Client: The target is a YhcG N-terminal domain-containing protein from Cyanobacteriota.

Target sequence: MPTHPTLFPEDAHYIALFNGLKKRIRSAQVRAALAVNQELTLLYWQIGREILTKQQQEGWGSKVVARLAKDLRREFPEIKGFSRSNLLYMRAFAEAWLDKQIVQRTVG

Starting minibinder: MSEAQKIVKEIIDEEEQSMADQVRANGKMSEGEKRGLIKFIRNMLAHNLEKQLKLVEKMEAAMQ

A model of the two together, with the target as the first chain:
Amino acid sequence: MPTHPTLFPEDAHYIALFNGLKKRIRSAQVRAALAVNQELTLLYWQIGREILTKQQQEGWGSKVVARLAKDLRREFPEIKGFSRSNLLYMRAFAEAWLDKQIVQRTVG
Amino acid sequence: MSEAQKIVKEIIDEEEQSMADQVRANGKMSEGEKRGLIKFIRNMLAHNLEKQLKLVEKMEAAMQ
Repeated sequence: MPTHPTLFPEDAHYIALFNGLKKRIRSAQVRAALAVNQELTLLYWQIGREILTKQQQEGWGSKVVARLAKDLRREFPEIKGFSRSNLLYMRAFAEAWLDKQIVQRTVG
Repeated sequence: MSEAQKIVKEIIDEEEQSMADQVRANGKMSEGEKRGLIKFIRNMLAHNLEKQLKLVEKMEAAMQ
């Protein structure tokens, strides 16, 4: 990285502008990362909600949940966490937070 | 670790703790159910955090 001296009186204004831009860029990066985390957390809650609803309304058993896990892993192999036990934990997750506002970080 | 990464980690760590505390306070779950759900939440958020820290790193590198 080259080094050059700053020779002009307006360098304080430039430095203030640059520091402001750094804060804006950092904030945007943070917000983007947190938005993705919120969407992934919400997704797991929604999967759990669907399983809970289907078990209550249609009597989905352990074999159907196991098939769902297998199918999800096949379709989305890059997404870790689609084991049968994790789907059941997603159901427990959705049962513990019945109001999705809580899952959408209304507390955070 | 960059300042953006530190901020992201801090917020997600706080989310993990808050969710774990809410599970522990749930009177409708056994202690075994609480432990299992807390472990799931921690693993989920730890995996998400790893991805988000790499995303921030890539975004910062692209600006160089």

Consultant: All the structures and outcomes here are computed predictions, with no experimental test behind them.

Client: What happens with Ala4Ile and Leu37Ser together in the binder?

Consultant: The pair is predicted to diminish binding. Ala4, in the first helix, only grazes the target, while Leu37, in the second, rests against the target's Ala92 and Phe93. Small, polar serine would cover those poorly, but the variant has no reliable pose, and neither swap can be singled out.

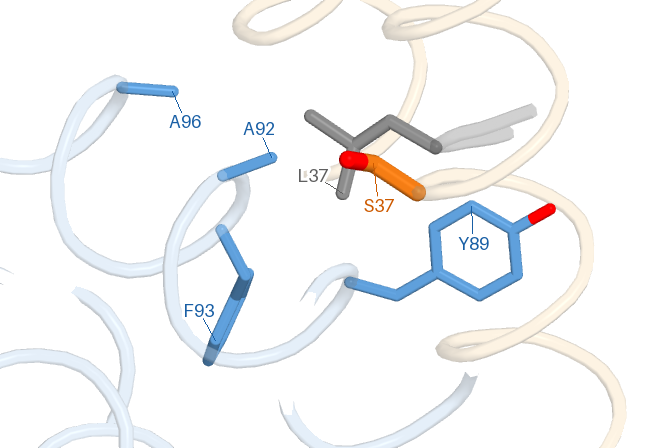
Leu37Ser near target Ala92 and Phe93, with the old side chain in gray, the new one in orange and target residues in blue. These views use one predicted model apiece and draw its polar contacts as dashes; the discussion ignores those that don't recur across predictions.

Client: How about Asn48Leu?

Consultant: Predicted binding diminishes. Asn48, in the second helix, hydrogen-bonds to the target's Asn37 and touches its Leu40. Leucine is similar in size but cannot form that bond, which may be why the variant finds no dependable placement.

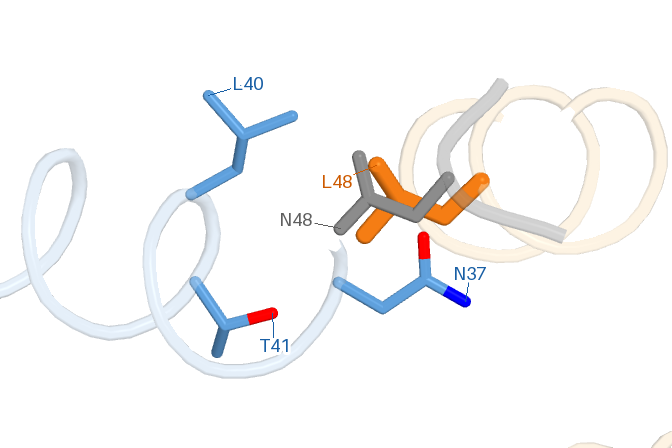
Asn48Leu beside target Asn37, Leu40 and Thr41.

Client: And Phe40Ile?

Consultant: That is predicted to diminish binding sharply. The ring of Phe40, also in the second helix, lies against the target's Asn86, Tyr89 and Met90. The new arrangement is uncertain, but shorter, branched isoleucine probably cannot fill the same space.

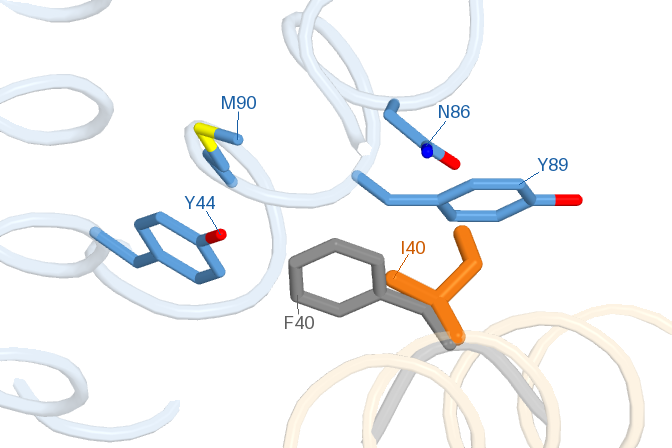
Phe40Ile overlaid on the baseline pose, with target Tyr44, Asn86, Tyr89 and Met90.

Client: What does Val23Thr do?

Consultant: It is expected to diminish binding. Val23, in the first helix, leans on the target's Trp97. Threonine keeps the shape but replaces a methyl with a hydroxyl, plausibly a poorer neighbor for the ring. No trustworthy pose emerges to confirm that.

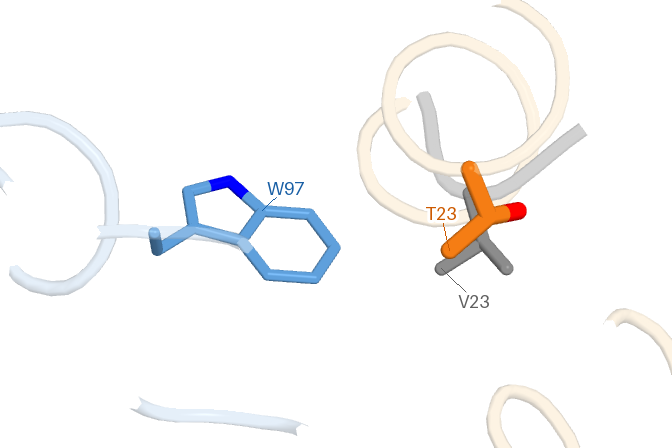
Val23Thr overlaid on the baseline pose, next to target Trp97.

Client: What about Phe40Glu?

Consultant: Modelled binding diminishes greatly, and the placement is unresolved. Glutamate removes the ring and would bring a charge against the target's Tyr89 and Met90, where shedding its surrounding water is likely to be costly.

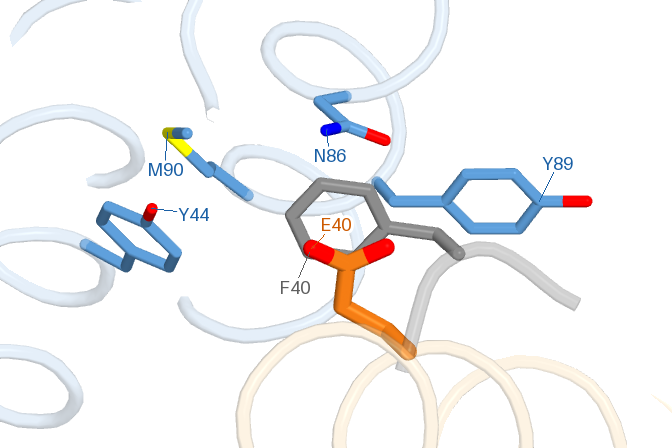
Phe40Glu among target Tyr44, Asn86, Tyr89 and Met90.

Client: How does Glu15Asp fare?

Consultant: It is predicted to diminish binding. Glu15, in the first helix, hydrogen-bonds to the target's Asn37 and forms a salt bridge with its Arg105. Aspartate keeps the charge but has less reach and is a poorer helix former. Either could matter, since the variant's contacts cannot be read reliably.

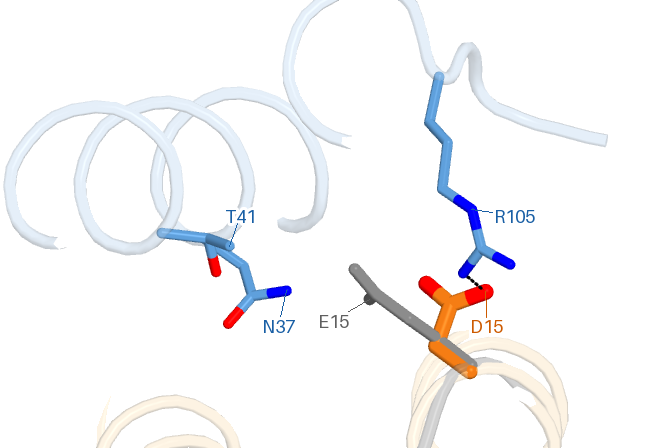
Glu15Asp with target Asn37, Thr41 and Arg105.

Client: And Val23His combined with Val56Thr?

Consultant: Together they diminish predicted binding. Val23 sits against the target's Trp97, whereas Val56, in the second helix, just brushes its Gln29 and Ala33. Both swaps add polarity, but their effects cannot be separated, and the docking is uncertain.

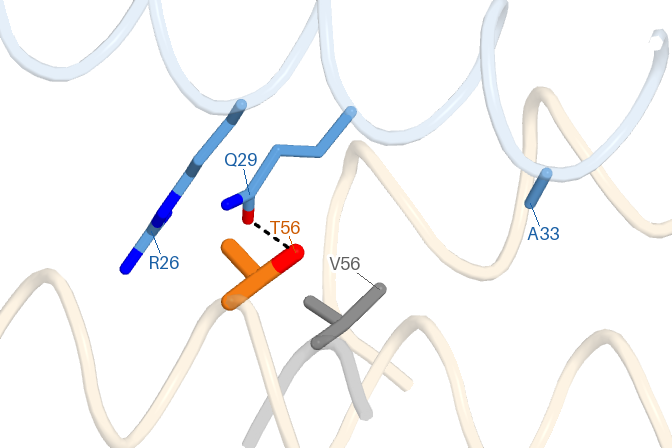
Val56Thr near target Arg26, Gln29 and Ala33.

Client: What comes of Asn26Tyr?

Consultant: Binding is predicted to diminish steeply. Asn26 lies in the loop between the binder's helices and only skims the target's Ala96, so the contacts don't explain so large an effect. With no credible pose, crowding or a disturbed turn remains a guess.

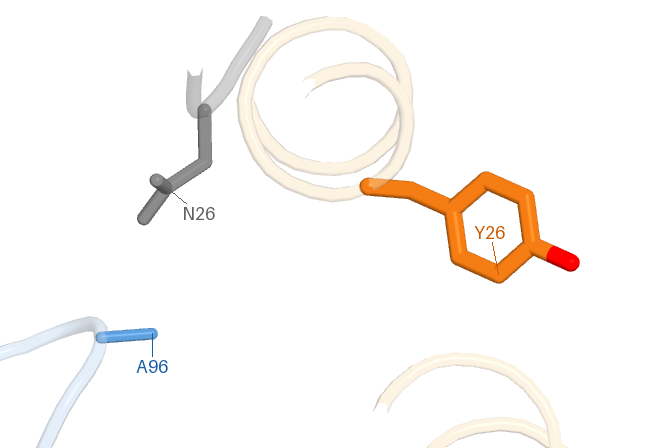
Asn26Tyr overlaid on the baseline pose, near target Ala96.

Client: What about Phe40Asp?

Consultant: This is expected to diminish binding severely, again without a settled pose. Like glutamate, aspartate offers a charge where the ring met the target's Tyr89 and Met90. Since isoleucine also fares badly, lost size and shape probably matter as well as polarity.

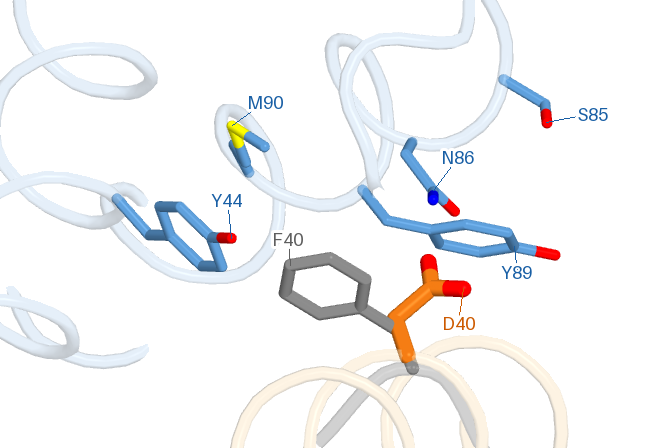
Phe40Asp overlaid on the baseline pose, with target Tyr44, Asn86, Tyr89 and Met90.

Client: And Gln22Phe with Phe40Leu?

Consultant: The combination is predicted to diminish binding, and its placement is unclear. Gln22, in the first helix, both touches and hydrogen-bonds to the target's Trp97, and phenylalanine cannot keep that bond. The drop is milder than with the other swaps at binder position 40, so leucine may partly stand in for the ring, though the paired swap clouds the comparison.

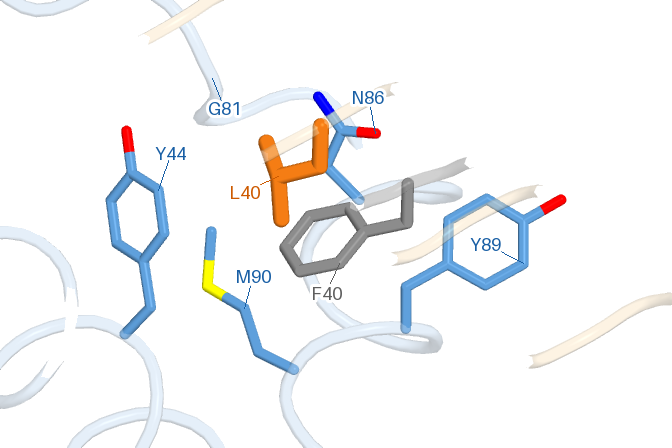
Phe40Leu near target Tyr44, Asn86, Tyr89 and Met90.

Client: What does Lys51Val do?

Consultant: It is predicted to boost binding strongly, and this variant becomes the baseline. Lys51, in the second helix, has no lasting contact with the target, whereas valine settles against the target's Val36. The binder's neighboring Gln52 also gains a hydrogen bond to the backbone of target Ala33. A compact nonpolar group seems to seat this stretch better than a long, flexible, charged one.

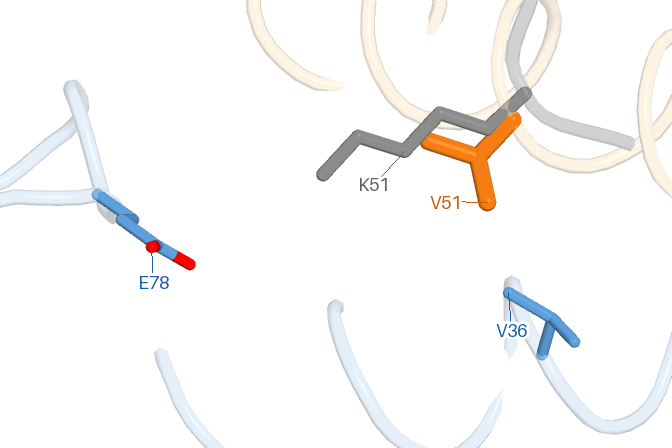
Lys51Val with target Val36 and Glu78.

Client: How about Gln52Met on that baseline?

Consultant: Predicted binding gets a boost, so the swap is kept. Gln52 has its backbone hydrogen bond and touches the target's Ala33, Val36 and Asn37. Methionine gives up the bond and the Val36 contact but reaches target Leu34, while the binder's Leu55 now meets target Ala32. Nonpolar coverage of this helix face apparently outweighs the lost bond.

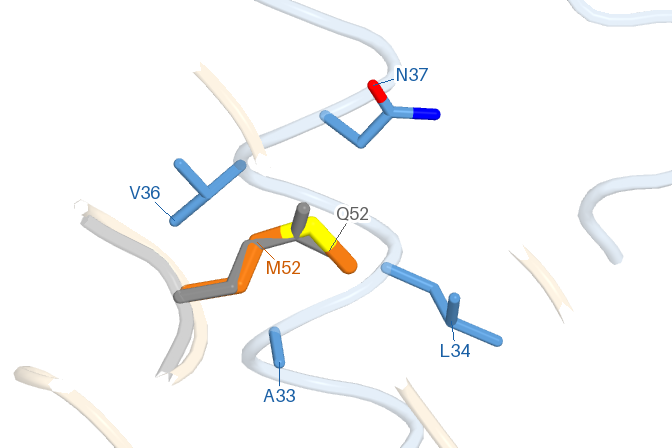
Gln52Met beside target Ala33, Leu34, Val36 and Asn37.

Client: And Leu37Val?

Consultant: That diminishes binding in the prediction. Leucine spans the target's Ala92 and Phe93, while valine keeps only Ala92. Being nonpolar seems insufficient here without the length to reach the ring.

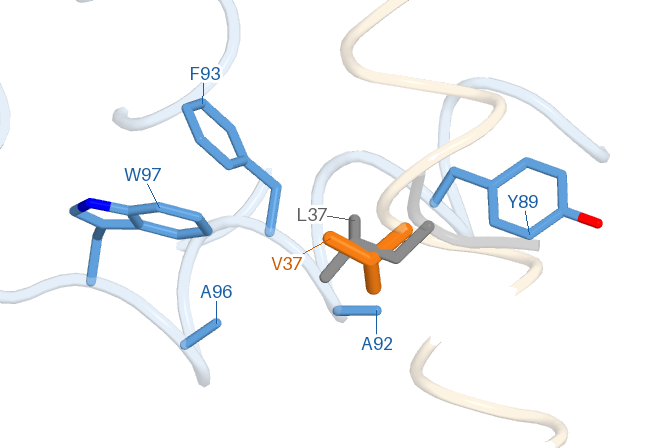
Leu37Val near target Tyr89, Ala92 and Phe93.

Client: What happens with Glu15Ile and Val56Ile?

Consultant: They are predicted to boost binding, and both join the baseline. By this point Glu15 retains its hydrogen bond to target Asn37 but no longer shows the salt bridge. Ile15 trades that bond for contact with target Val107, and Ile56 rests on target Ala33, which valine only brushed. The binder's Met19 also picks up target Thr106, and its Phe40 picks up target Tyr44. Closer nonpolar packing is a plausible cause, but neither swap can take the credit alone.

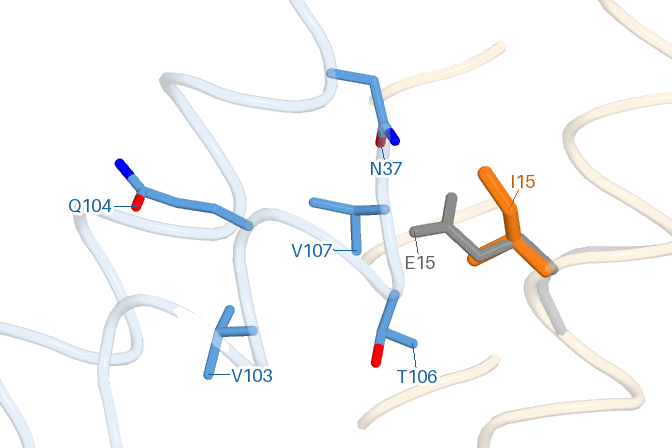
Glu15Ile with target Asn37, Thr106 and Val107.

Client: What about Met19Gln?

Consultant: It is expected to diminish binding. Met19, in the first helix, nestles against the target's Phe93, Trp97 and Thr106. Glutamine keeps Trp97 and Thr106 but loses Phe93, and the binder's Phe40 loses target Tyr44. A polar amide probably suits this aromatic patch less well than methionine's nonpolar tip.

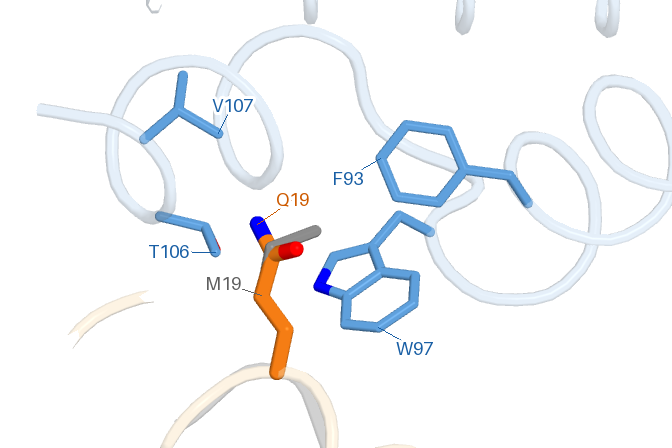
Met19Gln among target Phe93, Trp97 and Thr106.

Client: And Met19Arg?

Consultant: Modelled binding diminishes here too. Arginine still touches the target's Trp97 and Thr106 and adds a hydrogen bond to the backbone of its Val103. Yet it leaves target Phe93, and the binder's Phe40 loses both target Tyr44 and Phe93. The new bond apparently cannot repay the lost packing.

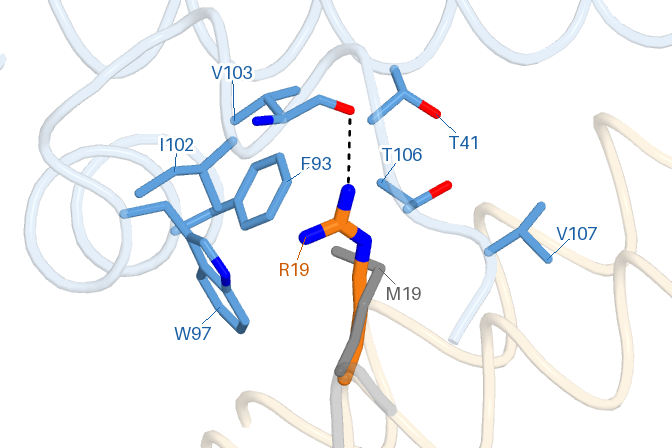
Met19Arg with target Phe93, Trp97, Val103 and Thr106.

Client: What does Glu3Arg do?

Consultant: Predicted binding is essentially unchanged, so the baseline keeps glutamate. Either side chain, near the start of the first helix, lies against the target's Arg26. Arginine brings like charges close together with no evident penalty, perhaps because water screens them.

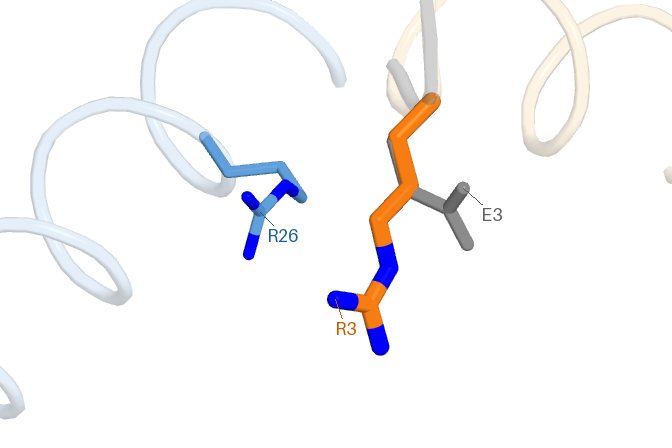
Glu3Arg beside target Arg26.

Client: How does Leu37Glu fare?

Consultant: It is predicted to diminish binding heavily. Glutamate still touches the target's Phe93 and even hydrogen-bonds to its backbone, but it loses target Ala92. Placing a charge on this nonpolar patch probably costs far more than the bond returns.

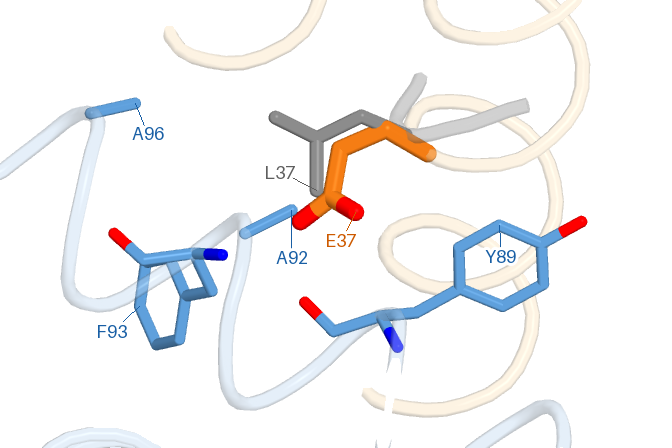
Leu37Glu near target Tyr89, Ala92, Phe93 and Ala96.

Client: Which design comes out best overall?

Consultant: The baseline carrying Glu15Ile, Lys51Val, Gln52Met and Val56Ile. It is predicted to bind far better than the starting design, with a confidently modelled interface.

Its sequence: MSEAQKIVKEIIDEIEQSMADQVRANGKMSEGEKRGLIKFIRNMLAHNLEVMLKLIEKMEAAMQ

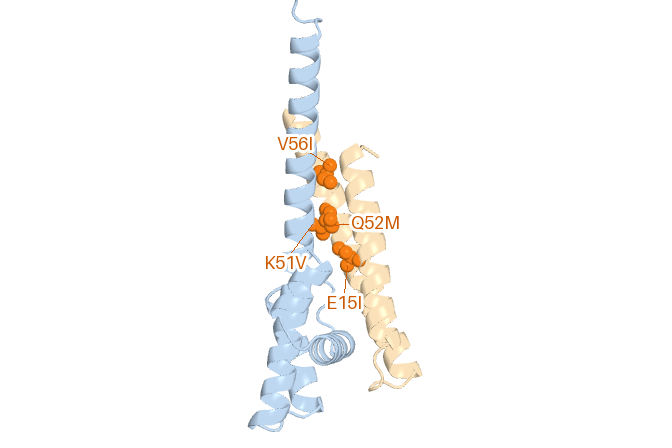
The final complex, with the target in pale blue, the binder in pale orange and the side chains that differ from the start as orange spheres.

Client: So what does this target want from a binder?

Consultant: The predictions favor nonpolar coverage of two regions. One is the target's aromatic patch of Tyr44, Tyr89, Phe93 and Trp97. There the binder does best with a phenylalanine ring at 40, leucine's reach at 37, methionine at 19 and valine at 23. The other is the target helix face from Ala32 to Val36, which suits the binder's compact Val51 and flexible Met52. Isoleucines at binder positions 15 and 56, against target Val107 and Ala33, are favored as a pair.

Among the binder's polar residues, the predictions support keeping Asn48, which ends up hydrogen-bonded to target Asn37 and Thr41. Gln22 bonds to target Trp97, though its value is never isolated, and binder position 3 tolerates either charge.

They disfavor shortened or acidic side chains at binder positions 37 and 40, polar ones at 19 and 23, and tyrosine in the loop at 26. In these models, a new hydrogen bond does not make up for lost packing in the aromatic patch.